A glutamate, flanked on its helix by an arginine and an aspartate, sits among the charged and hydrophobic residues of this site. The target is a DUF6455 family protein, or possibly one domain of it, from an unclassified Actibacterium, and the binder is a nanobody.

Target sequence: MFGFAKLEEHGKLVDKMADAVGVDLDEMEQRGELSLEAREDLVKRCVGCADTCDCQQYLAQTPPGSAEAAPDYCLNRDAFAAMRGAKG

Starting nanobody: QVQLVESGGGLVQAGGSLRLSCAASGYTFGLYIAGWFRQAPGKEREGVAAMMWSREFALYADSVKGRFTISRDKGKNTVYLQMDSLKPEDTATYYCAALPRRRRRGGKYHWGQGTQVTVSS

Here is the predicted structure of the unmutated complex.
């Protein structure tokens, strides 16, 4: 499954990585702190990632809320850091 | 329940064009991903084009890049596939697919019933 499956897969990876660093994207969107466009930008950026296997292995070993930052290879690392900083 | 209804299929000569439409209804929070798949007799269903609903970001199968364009009209809740420079190899049943945006993660693809596209030489 091409294209559609890739968008779906990377959407899940974005959600799981956010969970790992203690960022609830669903809640932020509901509160108006994250626009639909900004959330979709996270997915677009993730689709450009060359390290999907490393990302999947990292997430398999990383419980929700257990990480202070996304791995260095994550193209959304800075975006997640900004979201964590906004939480306070 | 999300419902998808395709239209616009038909018979066309090679080199011609068709525009498929997929009217979507029955969702609460909008769509997240919309796309088109196709299946020729005796072959596996394959993805053709997909896009994120709120952003104009689309992905295409290599076999259709430069010839097909996916788009949408948020006001009409409709996804389109513009097919140009059609080839006999594009003959297939075309299915619209969508993943609705949900408050909680996890959801299933919803599929239309399909529309036949036949390209004659």
């Amino acid at each position: 499954m091409f294209g559609f499956a890739k968008l779906e897969e990377h959407g899940k990876l974005v959600d799981k990585m956010a969970d790992a660093v203690g960022v609830d994207l669903d809640e932020m969107e509901q509160r108006g702190e994250l626009s639909l466009e900004a959330r979709e930008d996270l997915v677009k950026r993730c689709v450009g990632c060359a390290d999907t296997c490393d990302c999947q292995q990292y997430l398999a070993q990383t419980p929700p809320g257990s990480a202070e930052a996304a791995p260095d290879y994550c193209l959304n690392r800075d975006a997640f850091a900004a979201m964590r900083g906004a939480k306070g | 329940q999300v419902q998808l209804v395709e239209s616009g299929g038909g018979l066309v000569q090679a080199g011609g064009s068709l525009r498929l439409s997929c009217a979507a209804s029955g969702y609460t929070f909008g769509l997240y991903i919309a796309g088109w798949f196709r299946q020729a007799p005796g072959k596996e269903r394959e993805g053709v084009a997909a896009m994120m609903w709120s952003r104009e970001f689309a992905l295409y199968a290599d076999s259709v890049k430069g010839r097909f364009t996916i788009s949408r009209d948020k006001g009409k809740n409709t996804v389109y596939l513009q097919m140009d420079s059609l080839k006999p190899e594009d003959t297939a049943t075309y299915y619209c697919a969508a993943l609705p945006r949900r408050r909680r993660r996890g959801g299933k693809y919803h599929w239309g019933q399909g529309t036949q596209v036949t390209v004659s030489s």

Every structure and binding outcome here is predicted by computation rather than measured. Numbering runs sequentially along each chain, not by an antibody scheme. All mutations are in the binder, and each mutant is built from and compared with the running best. Initially that is the starting nanobody, which cannot be placed reliably on the target.

## Mutant 1

Problem: What follows from Ala50 to Tyr and Leu59 to Tyr in CDR2, with Arg105 to Lys in CDR3?

Solution: The mutant ranks worse and is dropped. Both tyrosines add bulk, but neither design has a dependable binding position, so contacts cannot explain the result.

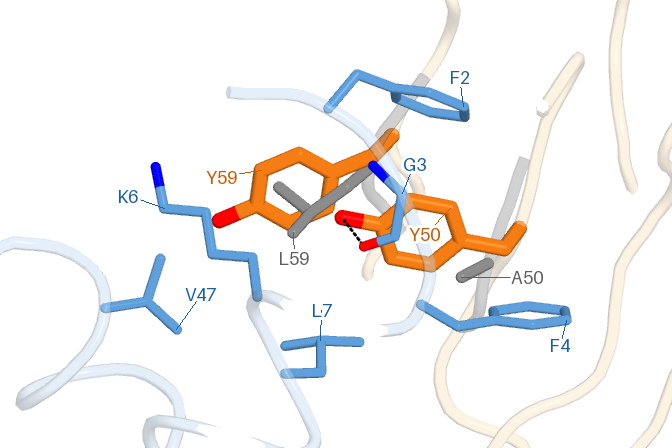
Ala50 to Tyr and Leu59 to Tyr with target Gly3, Phe4 and Leu7; old side chains are gray, new ones orange and target residues blue. These views use one predicted model apiece and draw its polar contacts as dashes; the text goes by what most predictions agree on, which may be fewer bonds.

## Mutant 2

Problem: Does Arg105 to Asn, which removes a charge from CDR3, matter?

Solution: The ranking hardly moves, so arginine stays. Asn105 finds no consistent partner on the target.

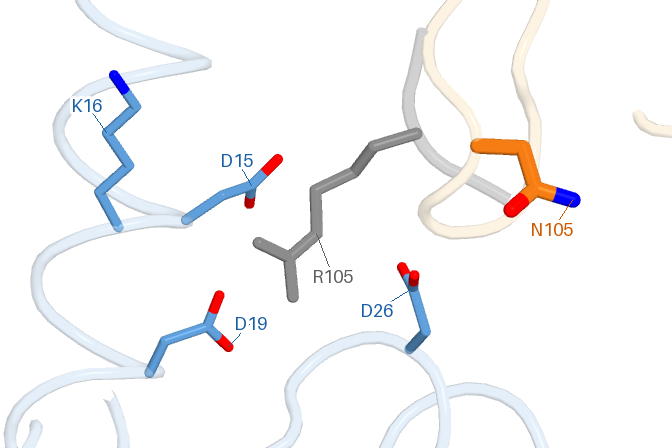
Arg105 to Asn with target Asp15, Asp19 and Asp26.

## Mutant 3

Problem: How does Ile33 to Val in CDR1 fare?

Solution: It ranks about level and is not kept. Valine is one carbon smaller, but with placement still uncertain, this says little about the position.

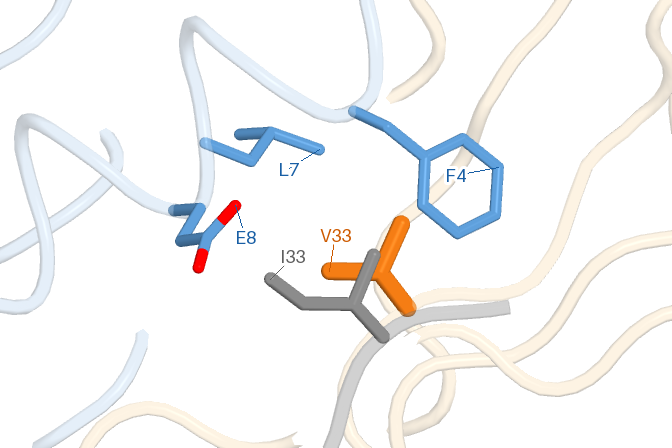
Ile33 to Val with target Phe4, Leu7 and Glu8.

## Mutant 4

Problem: What comes of Met52 to Leu in CDR2 with Arg103 to Gly in CDR3?

Solution: The modelled interface improves greatly, and this becomes the running best. A defined pose emerges, with Leu52 nestled against target Leu7, Glu40 and Val43, while Gly103 has no lasting contact. A branched, less flexible side chain plausibly suits this hydrophobic patch between helices, though neither mutation is tested alone.

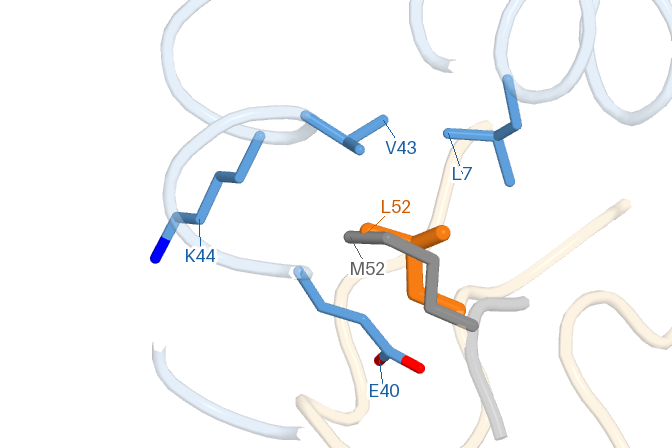
Met52 to Leu with target Leu7, Glu40 and Val43.

## Mutant 5

Problem: Does Arg102 to Lys in CDR3 make a difference?

Solution: The mutant ranks about the same and is set aside. The positive charge is preserved, and neither side chain engages the target consistently.

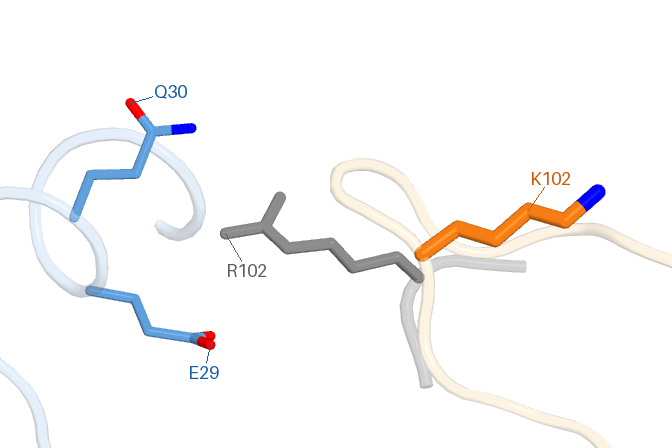
Arg102 to Lys with target Glu29 and Gln30.

## Mutant 6

Problem: What is the effect of Phe57 to Met in CDR2?

Solution: The modelled interface deteriorates, so phenylalanine remains. Both residues lie against target Leu7, Lys44 and Val47, and binder Arg105 even gains a salt bridge to target Asp19. The contacts alone do not explain the loss, but a broad, rigid ring may cover this surface better than a flexible chain.

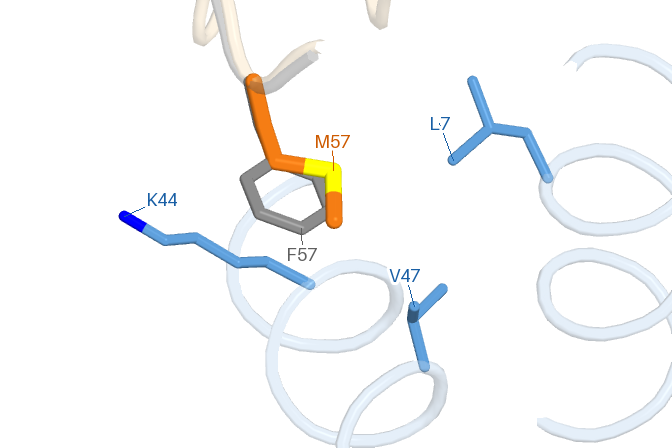
Phe57 to Met with target Leu7, Lys44 and Val47.

## Mutant 7

Problem: How do Leu52 to Ile and Ser54 to Tyr in CDR2 fare alongside Gly106 to Ala in CDR3?

Solution: Together they rank worse and are discarded. Ile52 keeps target Leu7 and Glu40 but loses Val43. Tyr54 retains the backbone hydrogen bond to target Glu40 but gives up the one from serine's side chain. Either loss could matter, while position 106 has no stable contact before or after.

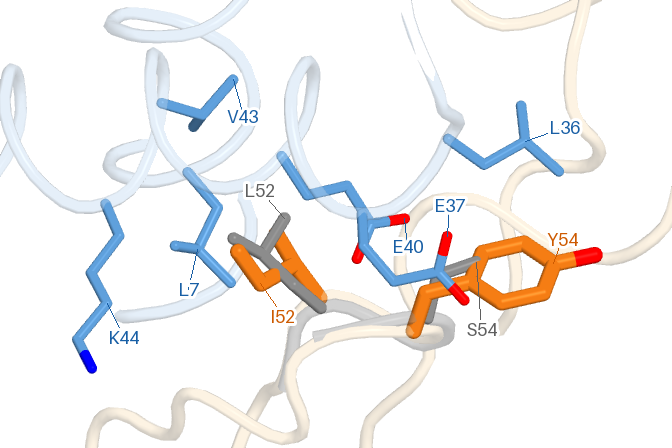
Leu52 to Ile and Ser54 to Tyr with target Leu36, Glu40 and Val43.

## Mutant 8

Problem: What happens with Leu59 to Ala in CDR2 and Arg101 to Ser in CDR3?

Solution: This mutant ranks worse and is not kept. Leu59 spans target Gly3, Lys6, Leu7 and Val47, whereas alanine reaches only Gly3. Ser101 loses arginine's contact with target Leu36 and its salt bridge to Glu40. Binder Ser54 also leaves Leu36, although binder Arg55 picks up target Glu37. Both shortened side chains may contribute to the decline.

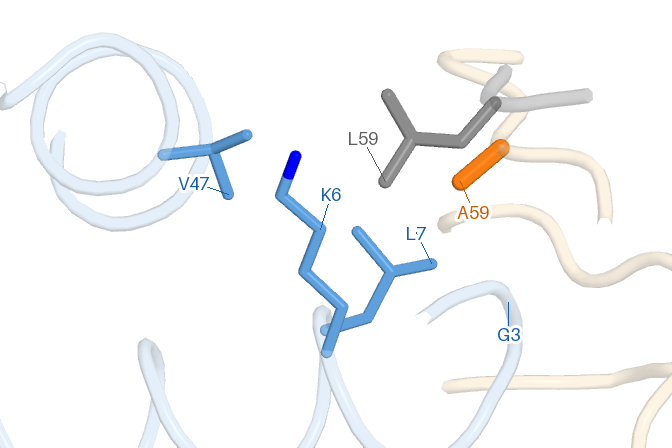
Leu59 to Ala with target Gly3, Lys6, Leu7 and Val47.

## Mutant 9

Problem: What does Ser54 to Asn in CDR2 do?

Solution: It ranks better and becomes the running best. Like serine, asparagine touches target Leu36 and hydrogen-bonds to Glu40 through backbone and side chain. Contact with target Glu37 lapses, while binder Leu52 and Arg55 gain packing against target Lys44. The amide may offer better geometry toward the carboxylate, letting the loop settle closer.

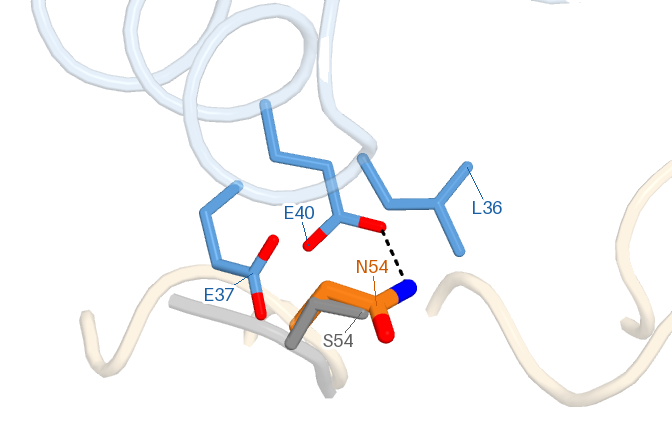
Ser54 to Asn with target Leu36, Glu37 and Glu40.

## Mutant 10

Problem: Where do Gly30 to Ser in CDR1 and Arg55 to Asn in CDR2 lead?

Solution: The modelled interface improves, and both are carried forward. Arg55 forms a salt bridge with target Asp41 but sits near the positive target Lys44. Asn55 hydrogen-bonds to Asp41 instead, keeps the backbone bond to target Glu40 and adds one to that residue's own backbone. Binder Leu52 loses touch with Lys44. Relief of repulsion may explain the gain, though Ser30, which like glycine has no regular contact, could help indirectly.

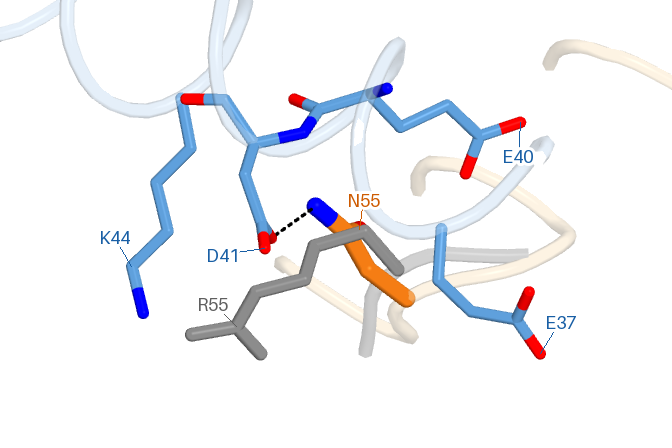
Arg55 to Asn with target Glu40, Asp41 and Lys44.

## Mutant 11

Problem: How does Ala34 to Leu in CDR1 compare?

Solution: The ranking is essentially unchanged, and alanine stays. Both residues only graze target Phe4, so the extra bulk apparently finds little to cover.

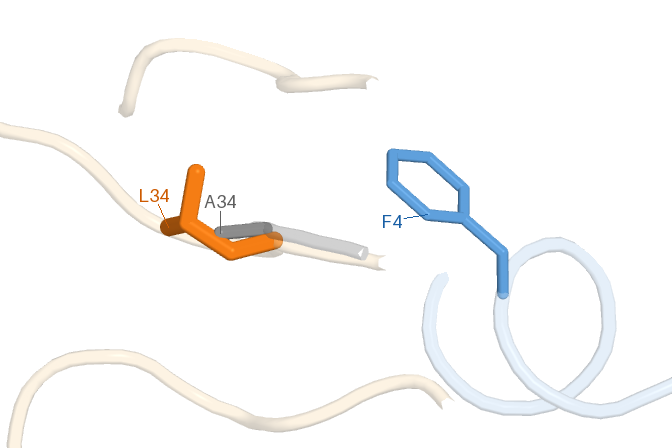
Ala34 to Leu with target Phe4.

## Mutant 12

Problem: What results from Tyr32 to Phe in CDR1, with Gly103 to Arg and Gly107 to Pro in CDR3?

Solution: The combination ranks better and becomes the running best. Tyr32 merely brushes target Leu7, Gly11, Glu40 and Val43, whereas Phe32 rests firmly on Val43. Position 103 loses a faint contact with target Asp26, and neither Arg103 nor Pro107 holds the target, though proline may stiffen the loop. Binder Asn55 gains target Glu37, and binder Lys108 forms a salt bridge with target Glu8 while approaching the like-charged Lys12. Credit cannot be divided, but arginine's return suggests that Gly103 is dispensable.

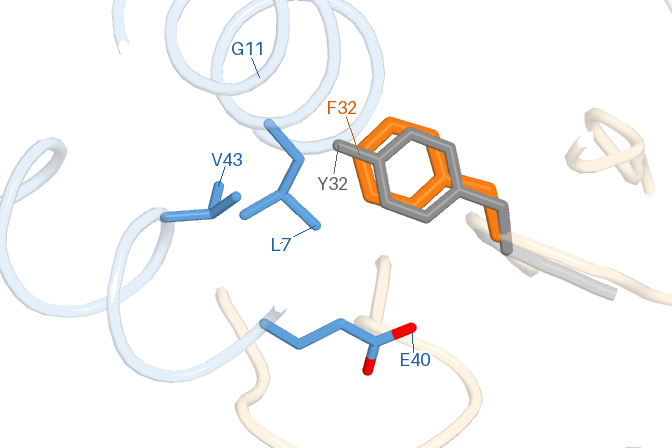
Tyr32 to Phe with target Leu7, Gly11, Glu40 and Val43.

## Mutant 13

Problem: What follows from Met51 to Tyr and Phe57 to Glu, both in CDR2?

Solution: The modelled interface deteriorates sharply, and the mutant is rejected. It no longer has a reliable pose. Met51 only skims target Leu7, but Phe57 covers Leu7, Lys44 and Val47. A carboxylate on that largely nonpolar surface is a likely cause, although the bulky Tyr51 may also disturb the loop.

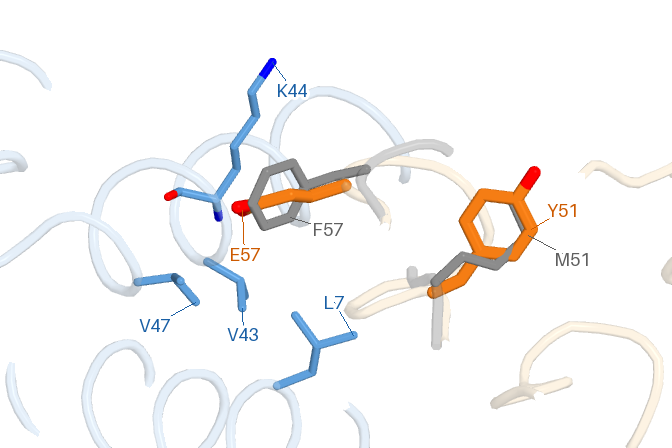
Met51 to Tyr and Phe57 to Glu, laid onto the earlier pose, with target Leu7, Lys44 and Val47.

## Mutant 14

Problem: How do Phe32 to Leu and Ile33 to Leu in CDR1 perform?

Solution: The pair ranks worse and is dropped. Leu32 leaves target Val43 and only grazes Glu40. Leu33 keeps target Phe4 and Leu7 but loses isoleucine's contact with Glu8. Binder Leu59 also parts from target Gly3 and Val47, and binder Leu99 from Phe4. The losses suggest that shape matters here as well as hydrophobicity.

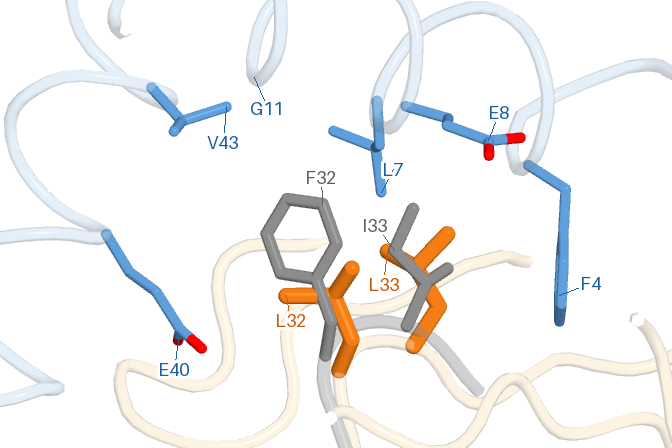
Phe32 to Leu and Ile33 to Leu with target Phe4, Leu7, Glu8 and Val43.

## Mutant 15

Problem: What does Ala34 to Leu in CDR1 do in the current running best?

Solution: Again the ranking holds steady, and alanine is retained. Contact with target Phe4 remains marginal, and a new salt bridge between binder Arg102 and target Asp26 brings no evident benefit.

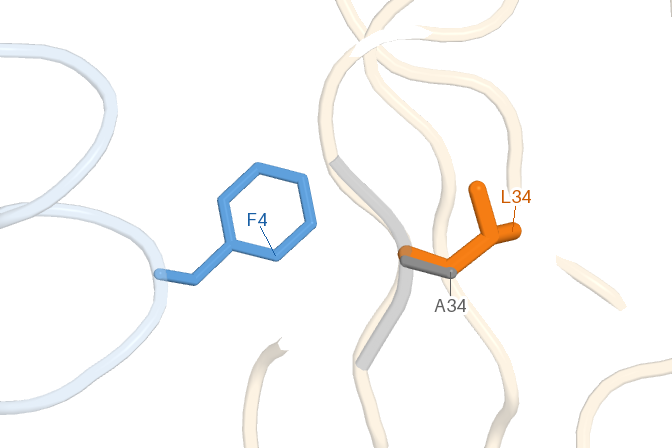
Ala34 to Leu with target Phe4.

## Mutant 16

Problem: What comes of Phe32 to Tyr in CDR1, with Met51 to Leu and Asn55 to Thr in CDR2?

Solution: The mutant ranks about level and is not adopted. Tyr32 resumes its light contacts, and Leu51, like methionine, skims target Leu7. Thr55 keeps target Glu37 and the backbone bond to Glu40, trading bonds to Asp41 and the Glu40 backbone for one to the Glu40 side chain. Unless effects cancel, either aromatic serves at 32 and either small polar residue at 55.

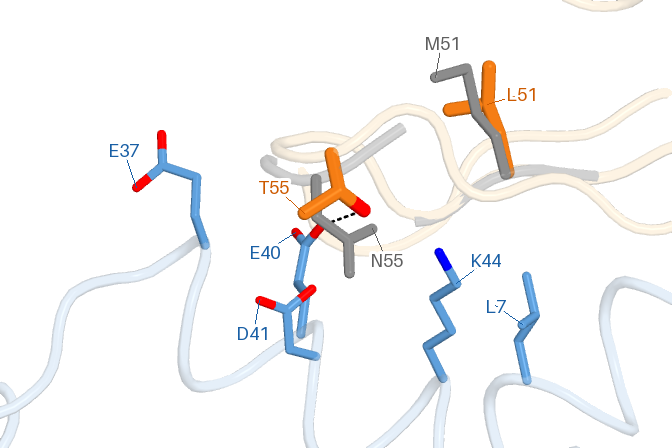
Met51 to Leu and Asn55 to Thr with target Leu7, Glu40 and Asp41.

## Mutant 17

Problem: How does Ala34 to Leu in CDR1 fare with Pro100 to Asp in CDR3?

Solution: There is no real change in rank, so neither is kept. Leu34 still only brushes target Phe4, and position 100 has no persistent partner either way. Binder Phe32 gains target Glu40 and binder Arg101 gains target Arg39, while binder Asn55 loses target Glu37.

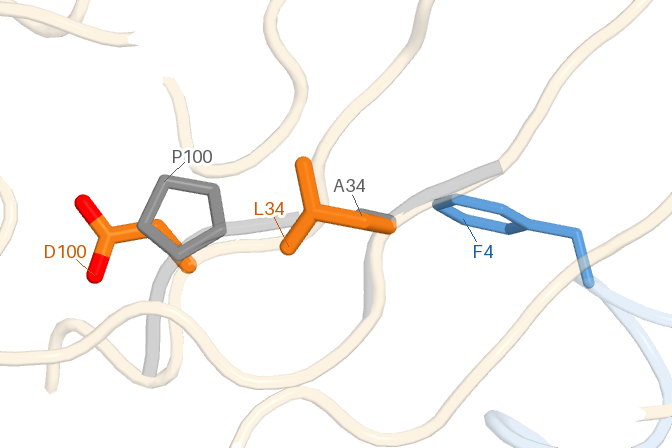
Ala34 to Leu and Pro100 to Asp with target Phe4.

## Mutant 18

Problem: What is the effect of Tyr109 to His in CDR3?

Solution: The two rank about equally, and tyrosine stays. Histidine preserves the contact with target Phe4 and the hydrogen bond to Glu8, though it no longer lies against Glu8. Binder Lys108 loses both its salt bridge to Glu8 and its proximity to target Lys12, changes that may offset each other.

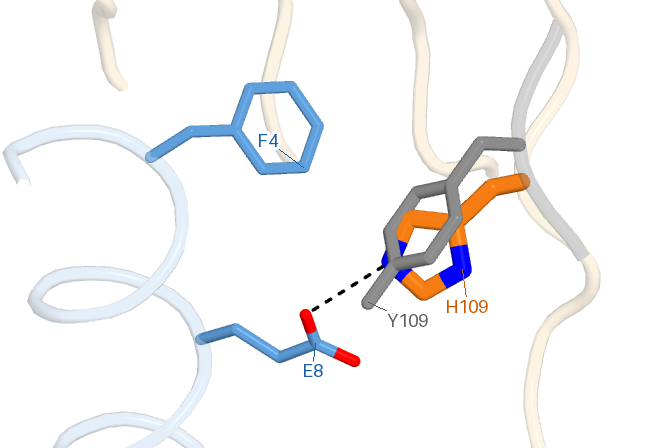
Tyr109 to His with target Phe4 and Glu8.

## What the target wants

The overall best is mutant 12, which ranks far better than the start and has a confidently predicted interface. It carries Ser30, Phe32, Leu52, Asn54, Asn55 and Pro107.

Final nanobody: QVQLVESGGGLVQAGGSLRLSCAASGYTFSLFIAGWFRQAPGKEREGVAAMLWNNEFALYADSVKGRFTISRDKGKNTVYLQMDSLKPEDTATYYCAALPRRRRRGPKYHWGQGTQVTVSS

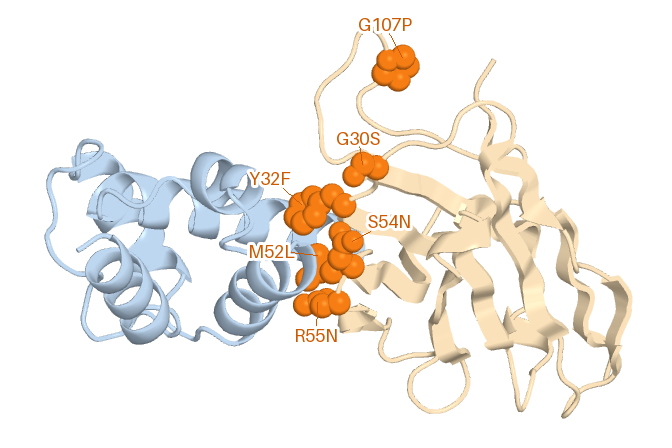
The final complex, target pale blue and binder pale orange, with side chains that differ from the start as orange spheres.

The predictions favor well-fitted hydrophobic side chains over target Phe4, Leu7, Val43 and Val47. On the binder, that means an aromatic at 32, isoleucine at 33, leucine at 52 and 59, and phenylalanine at 57. Binder Phe37, Ala50, Leu99 and a hydrogen-bonding ring at 109 surround target Phe4.

Beside target Glu40 and Asp41, they favor compact, neutral hydrogen bonders: asparagine at binder 54, and asparagine or threonine at 55. Binder Lys74, Arg101 and Lys108 form salt bridges with target Glu37, Glu29 and Glu8 respectively, though extra salt bridges elsewhere do not reliably improve the ranking.

The predictions argue against methionine at binder 57. With less certainty, since these mutations come in combinations, they also disfavor an acid at 57, a positive charge at 55, tyrosine at 54, reshaping 32, 33 or 52, and shortening 59 or 101.